The target is a hybrid sensor histidine kinase from Candidatus Yanofskybacteria.

Target sequence: MNILIVHHDPAVLHNLGCLLLEVGHRPSTAVGHMPAIRTIDAGNVDLVMCGHEGDGQVSGLDLAKVVAERRPGLAVIIMTDQPVEPPLPSHVRVLPYPLTPEEIRSVAAV

Starting antibody Fv, with heavy and light chains each numbered sequentially: VH: EVQLVESGGGLVQPDGSLRLSCAVSGYSISDAFQINWIRQTPGKGLEWVASVLSGIINFYNPSVKGRITISRDGSKNTFYLQMNSLRAEDTAVYYCAKSGIYEEDGDGDVWGQGTLVTVSS VL: DIQLTQSPSSLSASVGDRVTITCRASKSINDDDYNNLNWYQQKPGRAPKLLIYAISNLKSGVPSRFSGSGSGTDFTLTISSLQPEDFATYYCQQNDDGTLTFGQGTKVEIK

This is the structural model for those sequences.
């Protein structure tokens, strides 16, 4: 799958990108909201995997709203170890970061 | 041609509320990358107040956090800035401005002429 | 929370002079579409006008006497031959993924 990874931390982008590539996906990266939105609008994205955290960082729930409006049916995985306020949109899953090998394989099932 | 027109400024008492409008023409606000609110106290520099990415993702200057909210009305192609608990330091000319995130030559950068907010003491 | 510090805060110059204004950022700025450094000109009673975007790109219609340069934390606006219409206040501005920061401004006055 063409998987867009969105995170403020370049180490997360690199490490997760390498893992997804090893299992046969085609990862791309965005360090923020603006480059993520540009990539989503370009239409070559099958799944978004993004962080979710506070001030000045990527908001996975906000990106999920953009996805719902601009690319209906595009799934979003929010990677966070913090509670995410319910209710979750139907296109959104939440996974902890770092992901286990099982969780990385579960991405391919989408 | 893209144009932005601010309105809703005026004289307001401390702890009062005011809603500013940014009416957009020549461009759909549902397609906007970034709309910004910037203010300028007379005789001082420019200060960022708030931004909206894609009409959905809001950012606020910490100095106004909790007192200011952006909203929109797609049927009127207008963004709003709701300002509450106003203080003397909020006295300024308020501009709305469009940033051209996808523009390669800067032509997407458009400012309104501003609207004056005066918070009387 | 990036800070932009301009130098000088004001200057006096004659028509024809070369003018240099610097902008120092508290954090490194990347040269890309979502994290960039821009320059604005503002005349009294008017809205700011974009001169230079993404460090060194001249906005359409801006005279070629204006140029921008820099990388990392240090950026410069240069006016190669000051003209009467260039007496204004100049601001550097960062757009960092939707949040904006302005320098405090540099007022350019006629000597």
């Amino acid at each position: 799958m063409n998987i867009l990874i969105v995170h403020h931390d370049p180490a997360v982008l690199h490490n997760l990108g390498c893992l997804l590539l090893e299992v046969g996906h085609r990862p791309s990266t965005a360090v923020g909201h603006m480059p993520a939105i540009r990539t989503i609008d370009a239409g070559n994205v099958d799944l978004v995997m993004c962080g979710h955290e506070g001030d000045g960082q990527v908001s996975g729930l906000d990106l999920a709203k953009v996805v719902a409006e601009r690319r209906p049916g595009l799934a979003v995985i929010i990677m966070t170890d913090q509670p995410v306020e319910p209710p979750l949109p139907s296109h959104v899953r939440v996974l902890p970061y770092p992901l286990t090998p099982e969780e990385i394989r579960s991405v391919a099932a989408v | 041609e893209v144009q932005l027109v601010e309105s809703g400024g005026g004289l307001v008492q401390p702890d009062g509320s005011l809603r500013l409008s940014c009416a957009v023409s020549g461009y759909s606000i549902s397609d906007a990358f970034q709309i910004n609110w910037i203010r300028q106290t007379p005789g001082k520099g420019l200060e960022w107040v708030a931004s909206v990415l894609s009409g959905i993702i809001n950012f606020y200057n910490p100095s106004v956090k909790g007192r200011i909210t952006i909203s929109r009305d797609g049927s009127k192609n207008t963004f709003y800035l709701q300002m509450n608990s106003l203080r003397a330091e909020d006295t300024a000319v308020y501009y709305c401005a469009k940033s051209g995130i996808y523009e390669e030559d800067g032509d997407g950068d458009v400012w309104g002429q501003g609207t004056l907010v005066t918070v009387s003491s | 929370d990036i800070q932009l510090t301009q130098s000088p805060s004001s200057l006096s110059a004659s028509v024809g002079d070369r003018v240099t204004i610097t902008c120092r950022a508290s954090k490194s700025i990347n040269d890309d579409d979502y994290n960039n450094l821009n320059w604005y000109q503002q005349k009294p009673g008017r809205a700011p006008k974009l001169l230079i975007y993404a460090i060194s790109n001249l906005k359409s219609g801006v005279p070629s006497r204006f140029s921008g340069s820099g990388s990392g934390t240090d950026f410069t606006l240069t006016i190669s031959s000051l003209q009467p219409e260039d007496f204004a206040t100049y601001y550097c501005q960062q757009n960092d993924d939707g949040t904006l920061t302005f320098g405090q401004g540099t007022k350019v006055e006629i000597k």

The structures and binding effects that follow are computed, so experiments might tell a different story.

## Candidate 1

We begin with heavy F33G, heavy Y102F and light D97Y. Heavy F33 grazes the target's D41 and R70, and heavy Y102 rests against target R38, hydrogen-bonding to its backbone. Light D97 touches target G32 and H33, and hydrogen-bonds to the H33 side chain and the backbone of H33 and M34.

Under these mutations, predicted affinity drops sharply. No reliable pose emerges, and we cannot divide the blame.

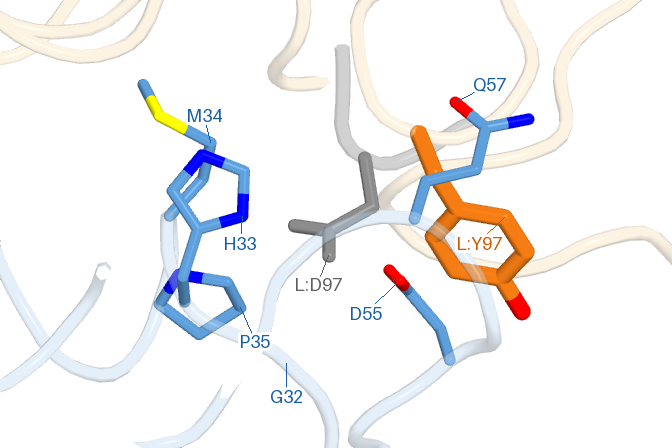
Light D97Y near target G32, H33, M34 and P35, with the old side chain gray, the new one orange and target residues blue. In every panel, a dashed line is a polar contact in that particular model; only those that persist from model to model count as bonds in the text.

## Candidate 2

Next come heavy I56V, I57L and I101A. Heavy I56 lies against target K65, V66 and E69, heavy I57 against target H33, D62 and V66, and heavy I101 against target M34.

Predicted affinity afterward stands far below that of the incumbent, our best design so far. The pose is uncertain, but shrinking two side chains and reshaping another may loosen the hydrophobic fit.

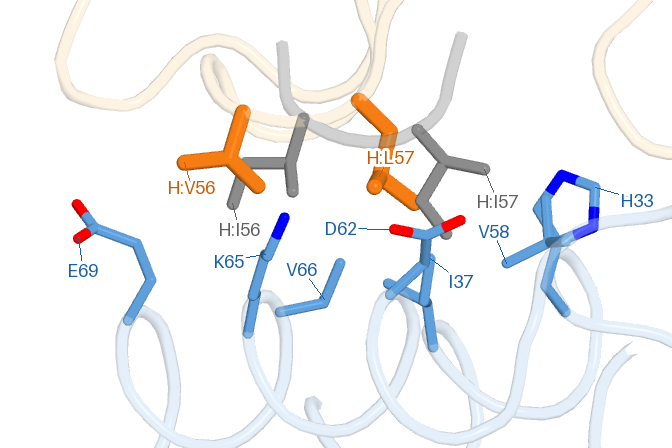
Heavy I57L and I56V beside target H33, D62, K65, V66 and E69.

## Candidate 3

Here we combine heavy S54L, light N30S and light D97N. Heavy S54 skims target I37, V66 and R70, light N30 has no lasting contact, and light D97 bonds to target H33 and M34.

Adding these should make binding much weaker, and no dependable pose appears. Asparagine keeps aspartate's size without its charge, a possible cause that this combination cannot isolate.

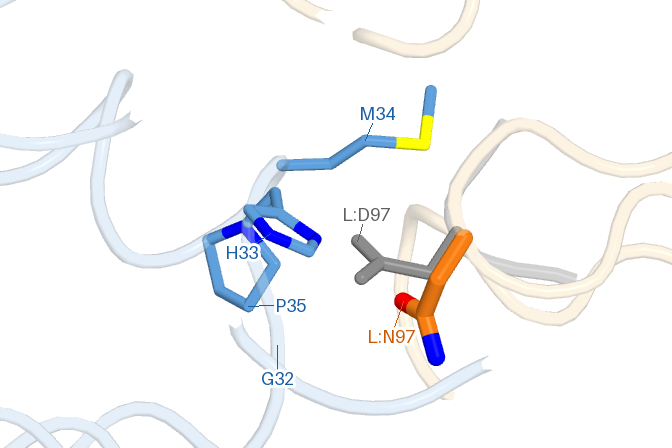
Light D97N, laid onto the earlier design's pose, with target G32 through P35.

## Candidate 4

A single change is made: light D97S, again replacing the hydrogen-bond partner of target H33 and M34.

The predicted outcome is a steep decline, with no settled pose. Those target residues begin a helix, where exposed backbone NH groups typically welcome a carboxylate. Neutral, shorter serine is probably a poor substitute.

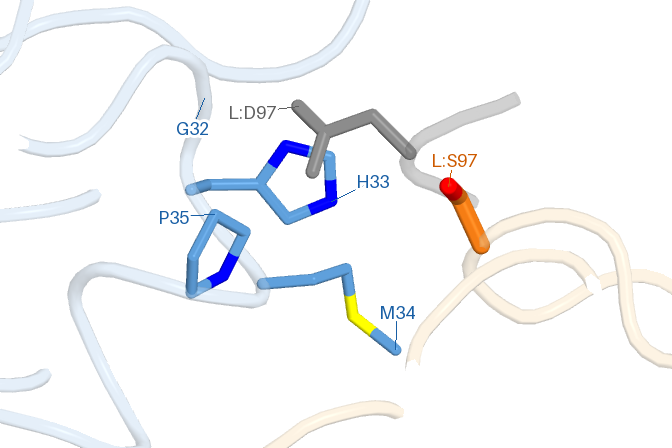
Light D97S beside target G32, H33, M34 and P35.

## Candidate 5

Now take heavy Q34T, L53T and F59R. Heavy Q34 brushes target M34, heavy L53 presses against it, and heavy F59 meets target H33.

Our model suggests that this set badly hinders recognition. It cannot place the binder reliably, though trading two hydrophobic contacts for polar side chains is a plausible cost.

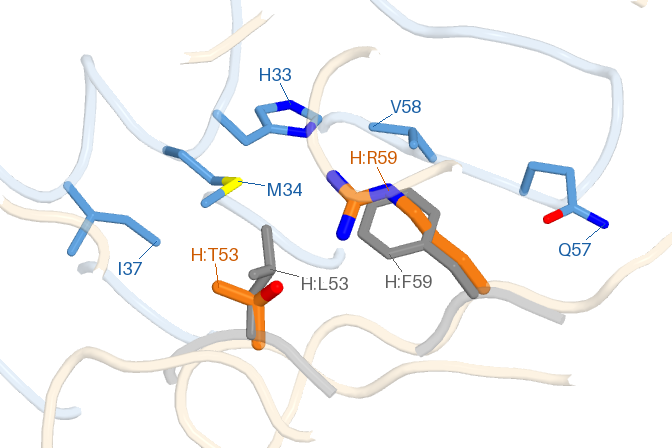
Heavy L53T and F59R near target H33, M34 and I37.

## Candidate 6

This candidate carries heavy S54L, I57L and I101V. The original residues lie, respectively, at the edge of target I37, V66 and R70, against target H33, D62 and V66, and on target M34.

Under these mutations, computed affinity falls a long way, leaving no trustworthy pose. All three new residues are hydrophobic, so shape may matter as much as greasiness.

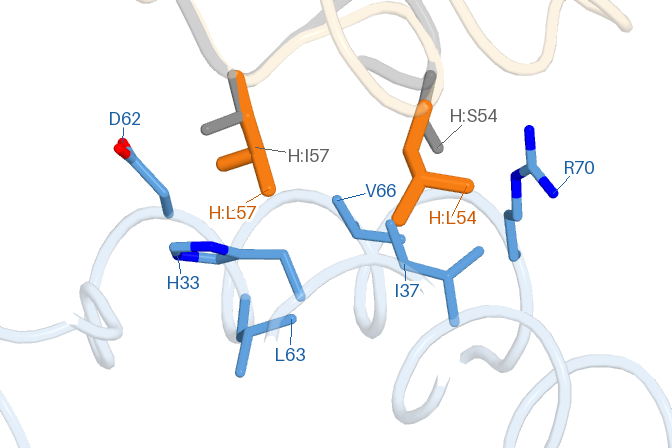
Heavy I57L and S54L, laid onto the earlier design's pose, with target H33, I37, D62, V66 and R70.

## Candidate 7

Light D97I puts a branched hydrocarbon where aspartate bonds to target H33 and M34.

Modelled affinity ends up far below the incumbent's, with no clear pose. An isoleucine side chain cannot accept hydrogen bonds, so it would probably leave the target's donors unsatisfied.

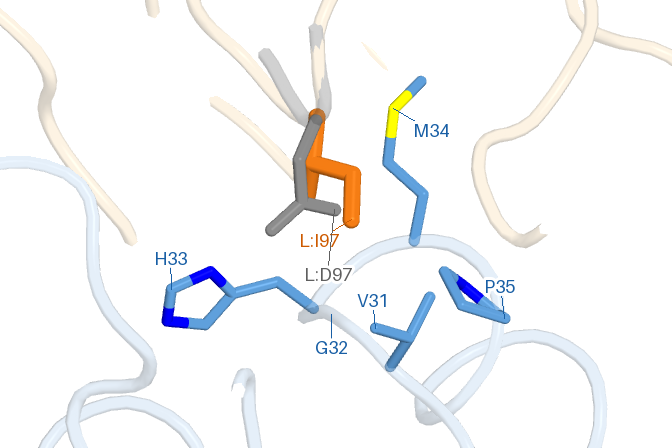
Light D97I, laid onto the earlier design's pose, with target V31 through P35.

## Candidate 8

Heavy I57F enlarges the residue lying against target H33, D62 and V66.

Adding it should make binding tighter, and this candidate becomes the incumbent. The ring keeps those contacts and reaches target I37, V58 and L63, probably filling a hydrophobic patch more fully. Nearby, heavy L53 gains target H33, while heavy I56 exchanges target E69 for D62.

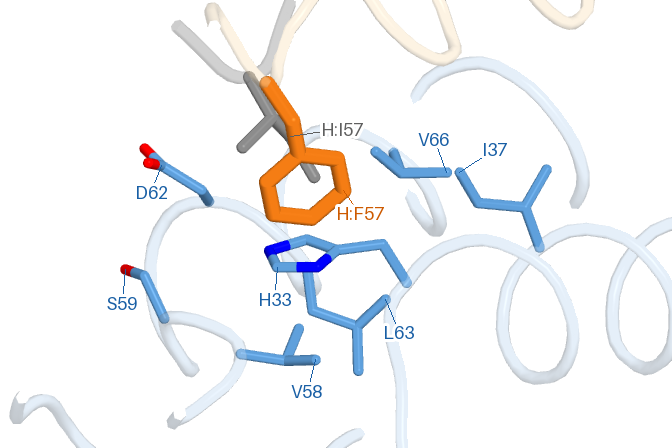
Heavy I57F among target H33, I37, V58, D62, L63 and V66.

## Candidate 9

Three changes are made: heavy F59I, light N95R and light D97N. Heavy F59 touches target H33, light N95 touches target M34, and light D97 hydrogen-bonds to both.

The expected outcome is a severe decline, without a credible pose. Losing the aspartate is a natural suspect, given the single mutations there, but the others may contribute.

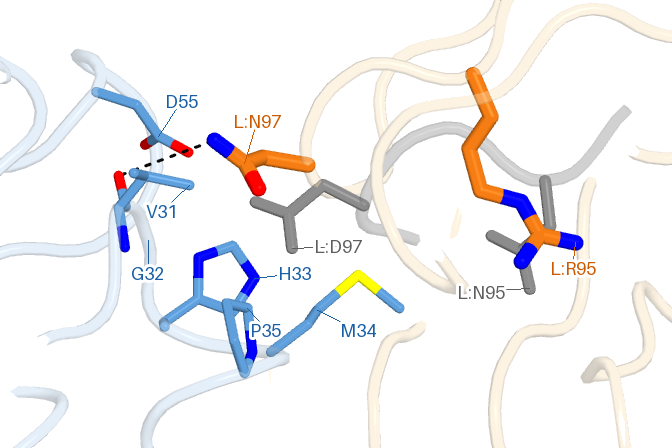
Light D97N and N95R near target G32, H33, M34 and P35.

## Candidate 10

Heavy Y102N replaces the ring that rests on target R38.

Our model suggests that this greatly hinders recognition, and it finds no convincing pose. An aromatic face suits arginine's long, flat-tipped side chain, and a small amide probably cannot offer the same support.

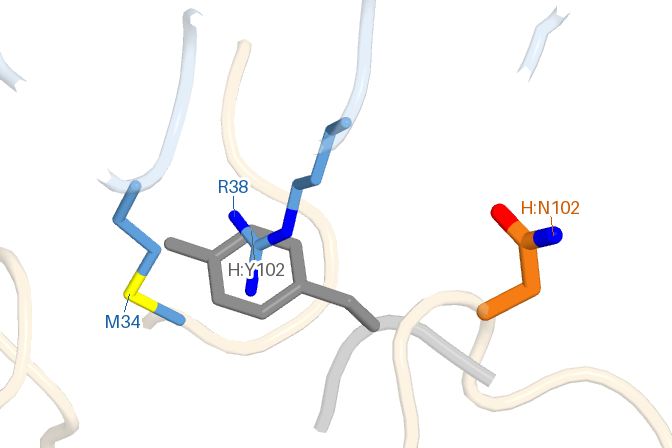
Heavy Y102N with target M34 and R38.

## Candidate 11

Now we combine heavy F57I, heavy N58K and light N30D. The first removes the ring spanning target H33, I37, V58, D62, L63 and V66. Neither asparagine has a steady target contact.

Under these mutations, predicted affinity goes up, and all three carry forward in a new incumbent. The restored heavy I57 touches only target H33, D62 and V66, and neither new charge makes steady contact. Elsewhere, heavy K76 gains a salt bridge to target E69, and heavy I101 takes over target M34 and I37 from heavy F33. Heavy A32 loses a backbone hydrogen bond with target R70. The charges may act indirectly, but no single mutation can claim the gain.

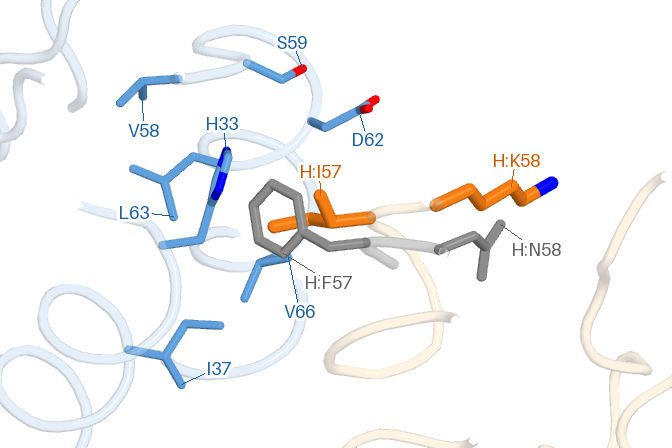
Heavy F57I and N58K near target H33, I37, V58, D62, L63 and V66.

## Candidate 12

Light D97E keeps the charge that faces target H33 and M34 and lengthens the side chain by one carbon.

Computed affinity stands far below the incumbent's. Glutamate still touches target G32 and bonds to the H33 backbone, but the bonds to the M34 backbone and H33 side chain vanish. The heavy K76 salt bridge goes too. Apparently this site needs aspartate's length as well as its charge.

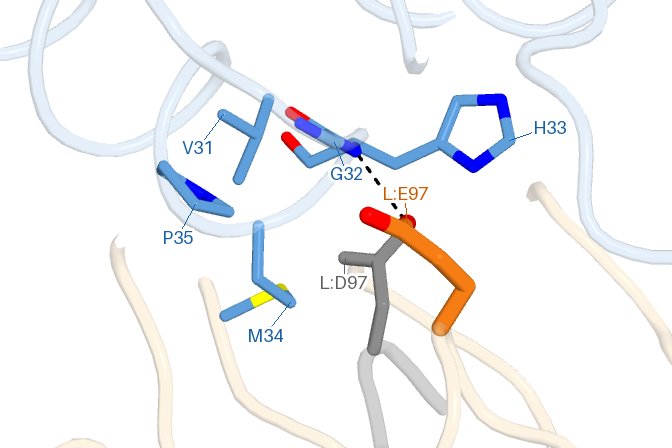
Light D97E beside target V31 through P35.

## Candidate 13

Light N95R, now on its own, replaces a residue that only grazes target M34.

Adding it should leave binding about the same, so the incumbent stays. Arginine settles against target M34, but an extra contact evidently need not bring a predicted benefit.

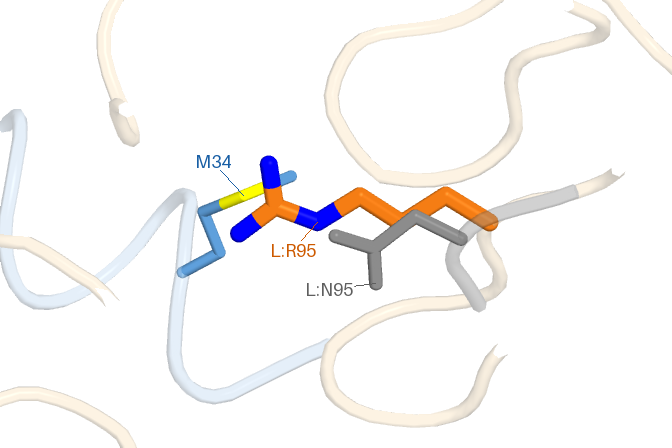
Light N95R beside target M34.

## Candidate 14

The changes here are heavy S30Y, L53M and F59L. Heavy S30 makes a backbone hydrogen bond with target R70, heavy L53 contacts target H33, M34 and I37, and heavy F59 meets target H33.

The predicted outcome is a large decline. The tyrosine only skims target E69 and R70, the methionine misses target I37, and the leucine has no steady contact. Heavy K76 and I101 lose interactions too, suggesting a broadly loosened interface.

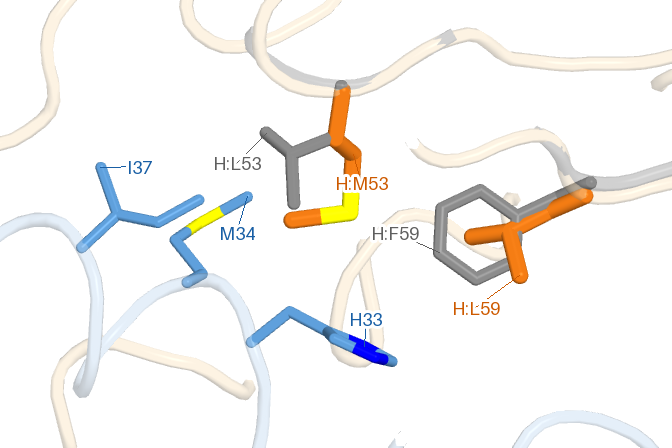
Heavy L53M and F59L with target H33, M34 and I37.

## Candidate 15

Consider heavy S30A, A32E and S54R. Heavy S30 bonds with target R70, heavy A32 brushes target I37, D41 and R70, and heavy S54 now rests on target V66.

Our model suggests that these hinder recognition. The new alanine loses contact. The glutamate forms a salt bridge with target R70 but sits near the negative target D41, while the new arginine approaches the positive R70. Repulsion and lost contacts may outweigh that bridge and another from heavy E104 to target R38.

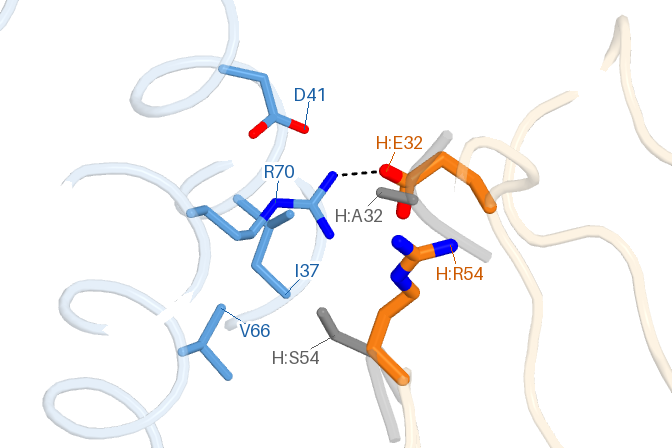
Heavy S54R and A32E near target I37, D41, V66 and R70.

## Candidate 16

Here we have heavy S54L, heavy I101V and light N57K. Heavy S54 touches target V66. Heavy I101 covers target M34, I37 and R38, with a backbone hydrogen bond to R38. Light N57 has no lasting contact.

Under these mutations, predicted affinity plunges, and the pose is unresolved. Crowding at heavy 54 or thinner packing at heavy 101 could be responsible, but neither is tested alone.

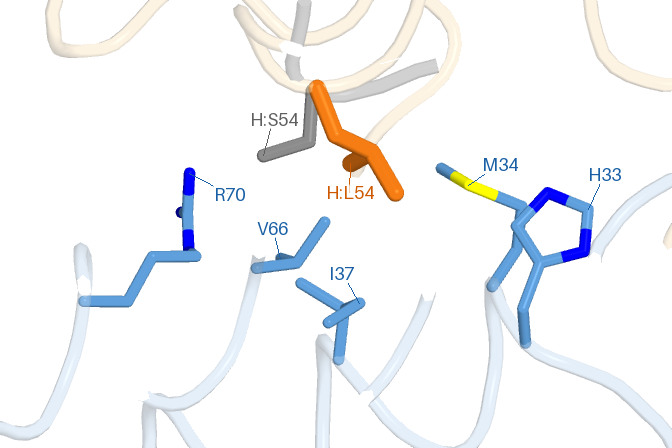
Heavy S54L near target I37, V66 and R70.

## What the predictions favor

The best design overall is candidate 11: VH: EVQLVESGGGLVQPDGSLRLSCAVSGYSISDAFQINWIRQTPGKGLEWVASVLSGIIKFYNPSVKGRITISRDGSKNTFYLQMNSLRAEDTAVYYCAKSGIYEEDGDGDVWGQGTLVTVSS VL: DIQLTQSPSSLSASVGDRVTITCRASKSIDDDDYNNLNWYQQKPGRAPKLLIYAISNLKSGVPSRFSGSGSGTDFTLTISSLQPEDFATYYCQQNDDGTLTFGQGTKVEIK

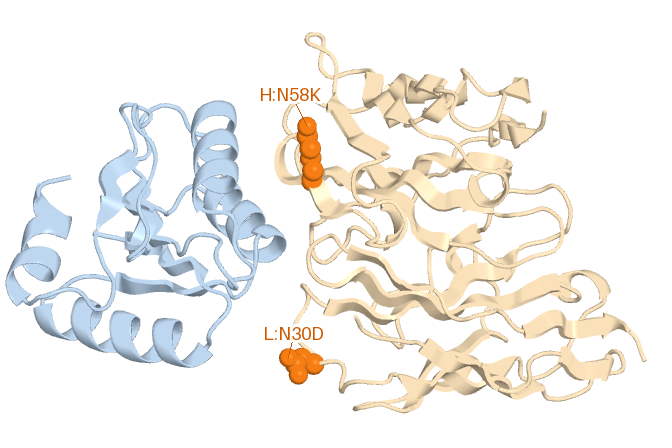
The whole final complex, with the target pale blue, the binder pale orange and side chains that differ from the start as orange spheres.

Only heavy N58K and light N30D separate it from the start, yet its predicted binding is far better, with a moderately confident interface. Neither residue steadily touches the target, so direct contacts do not explain the gain.

The predictions most clearly favor aspartate at light 97, facing target H33 and M34. They also favor an aromatic ring at heavy 102 against target R38. Hydrophobic heavy L53, I56, I57, F59 and I101 cover the surface around target H33, M34, I37 and V66, though most are changed only in combinations. Phenylalanine at heavy 57 helps in the starting design and is untested alongside the two new charges. At the rim, heavy R72 and K76 pair with target E69, and heavy S30 bonds with target R70.

The predictions argue against replacing light D97, even with glutamate. More tentatively, they discourage trimming the hydrophobic contacts, adding bulk at heavy 54, or placing a charge near a like charge on target D41 or R70.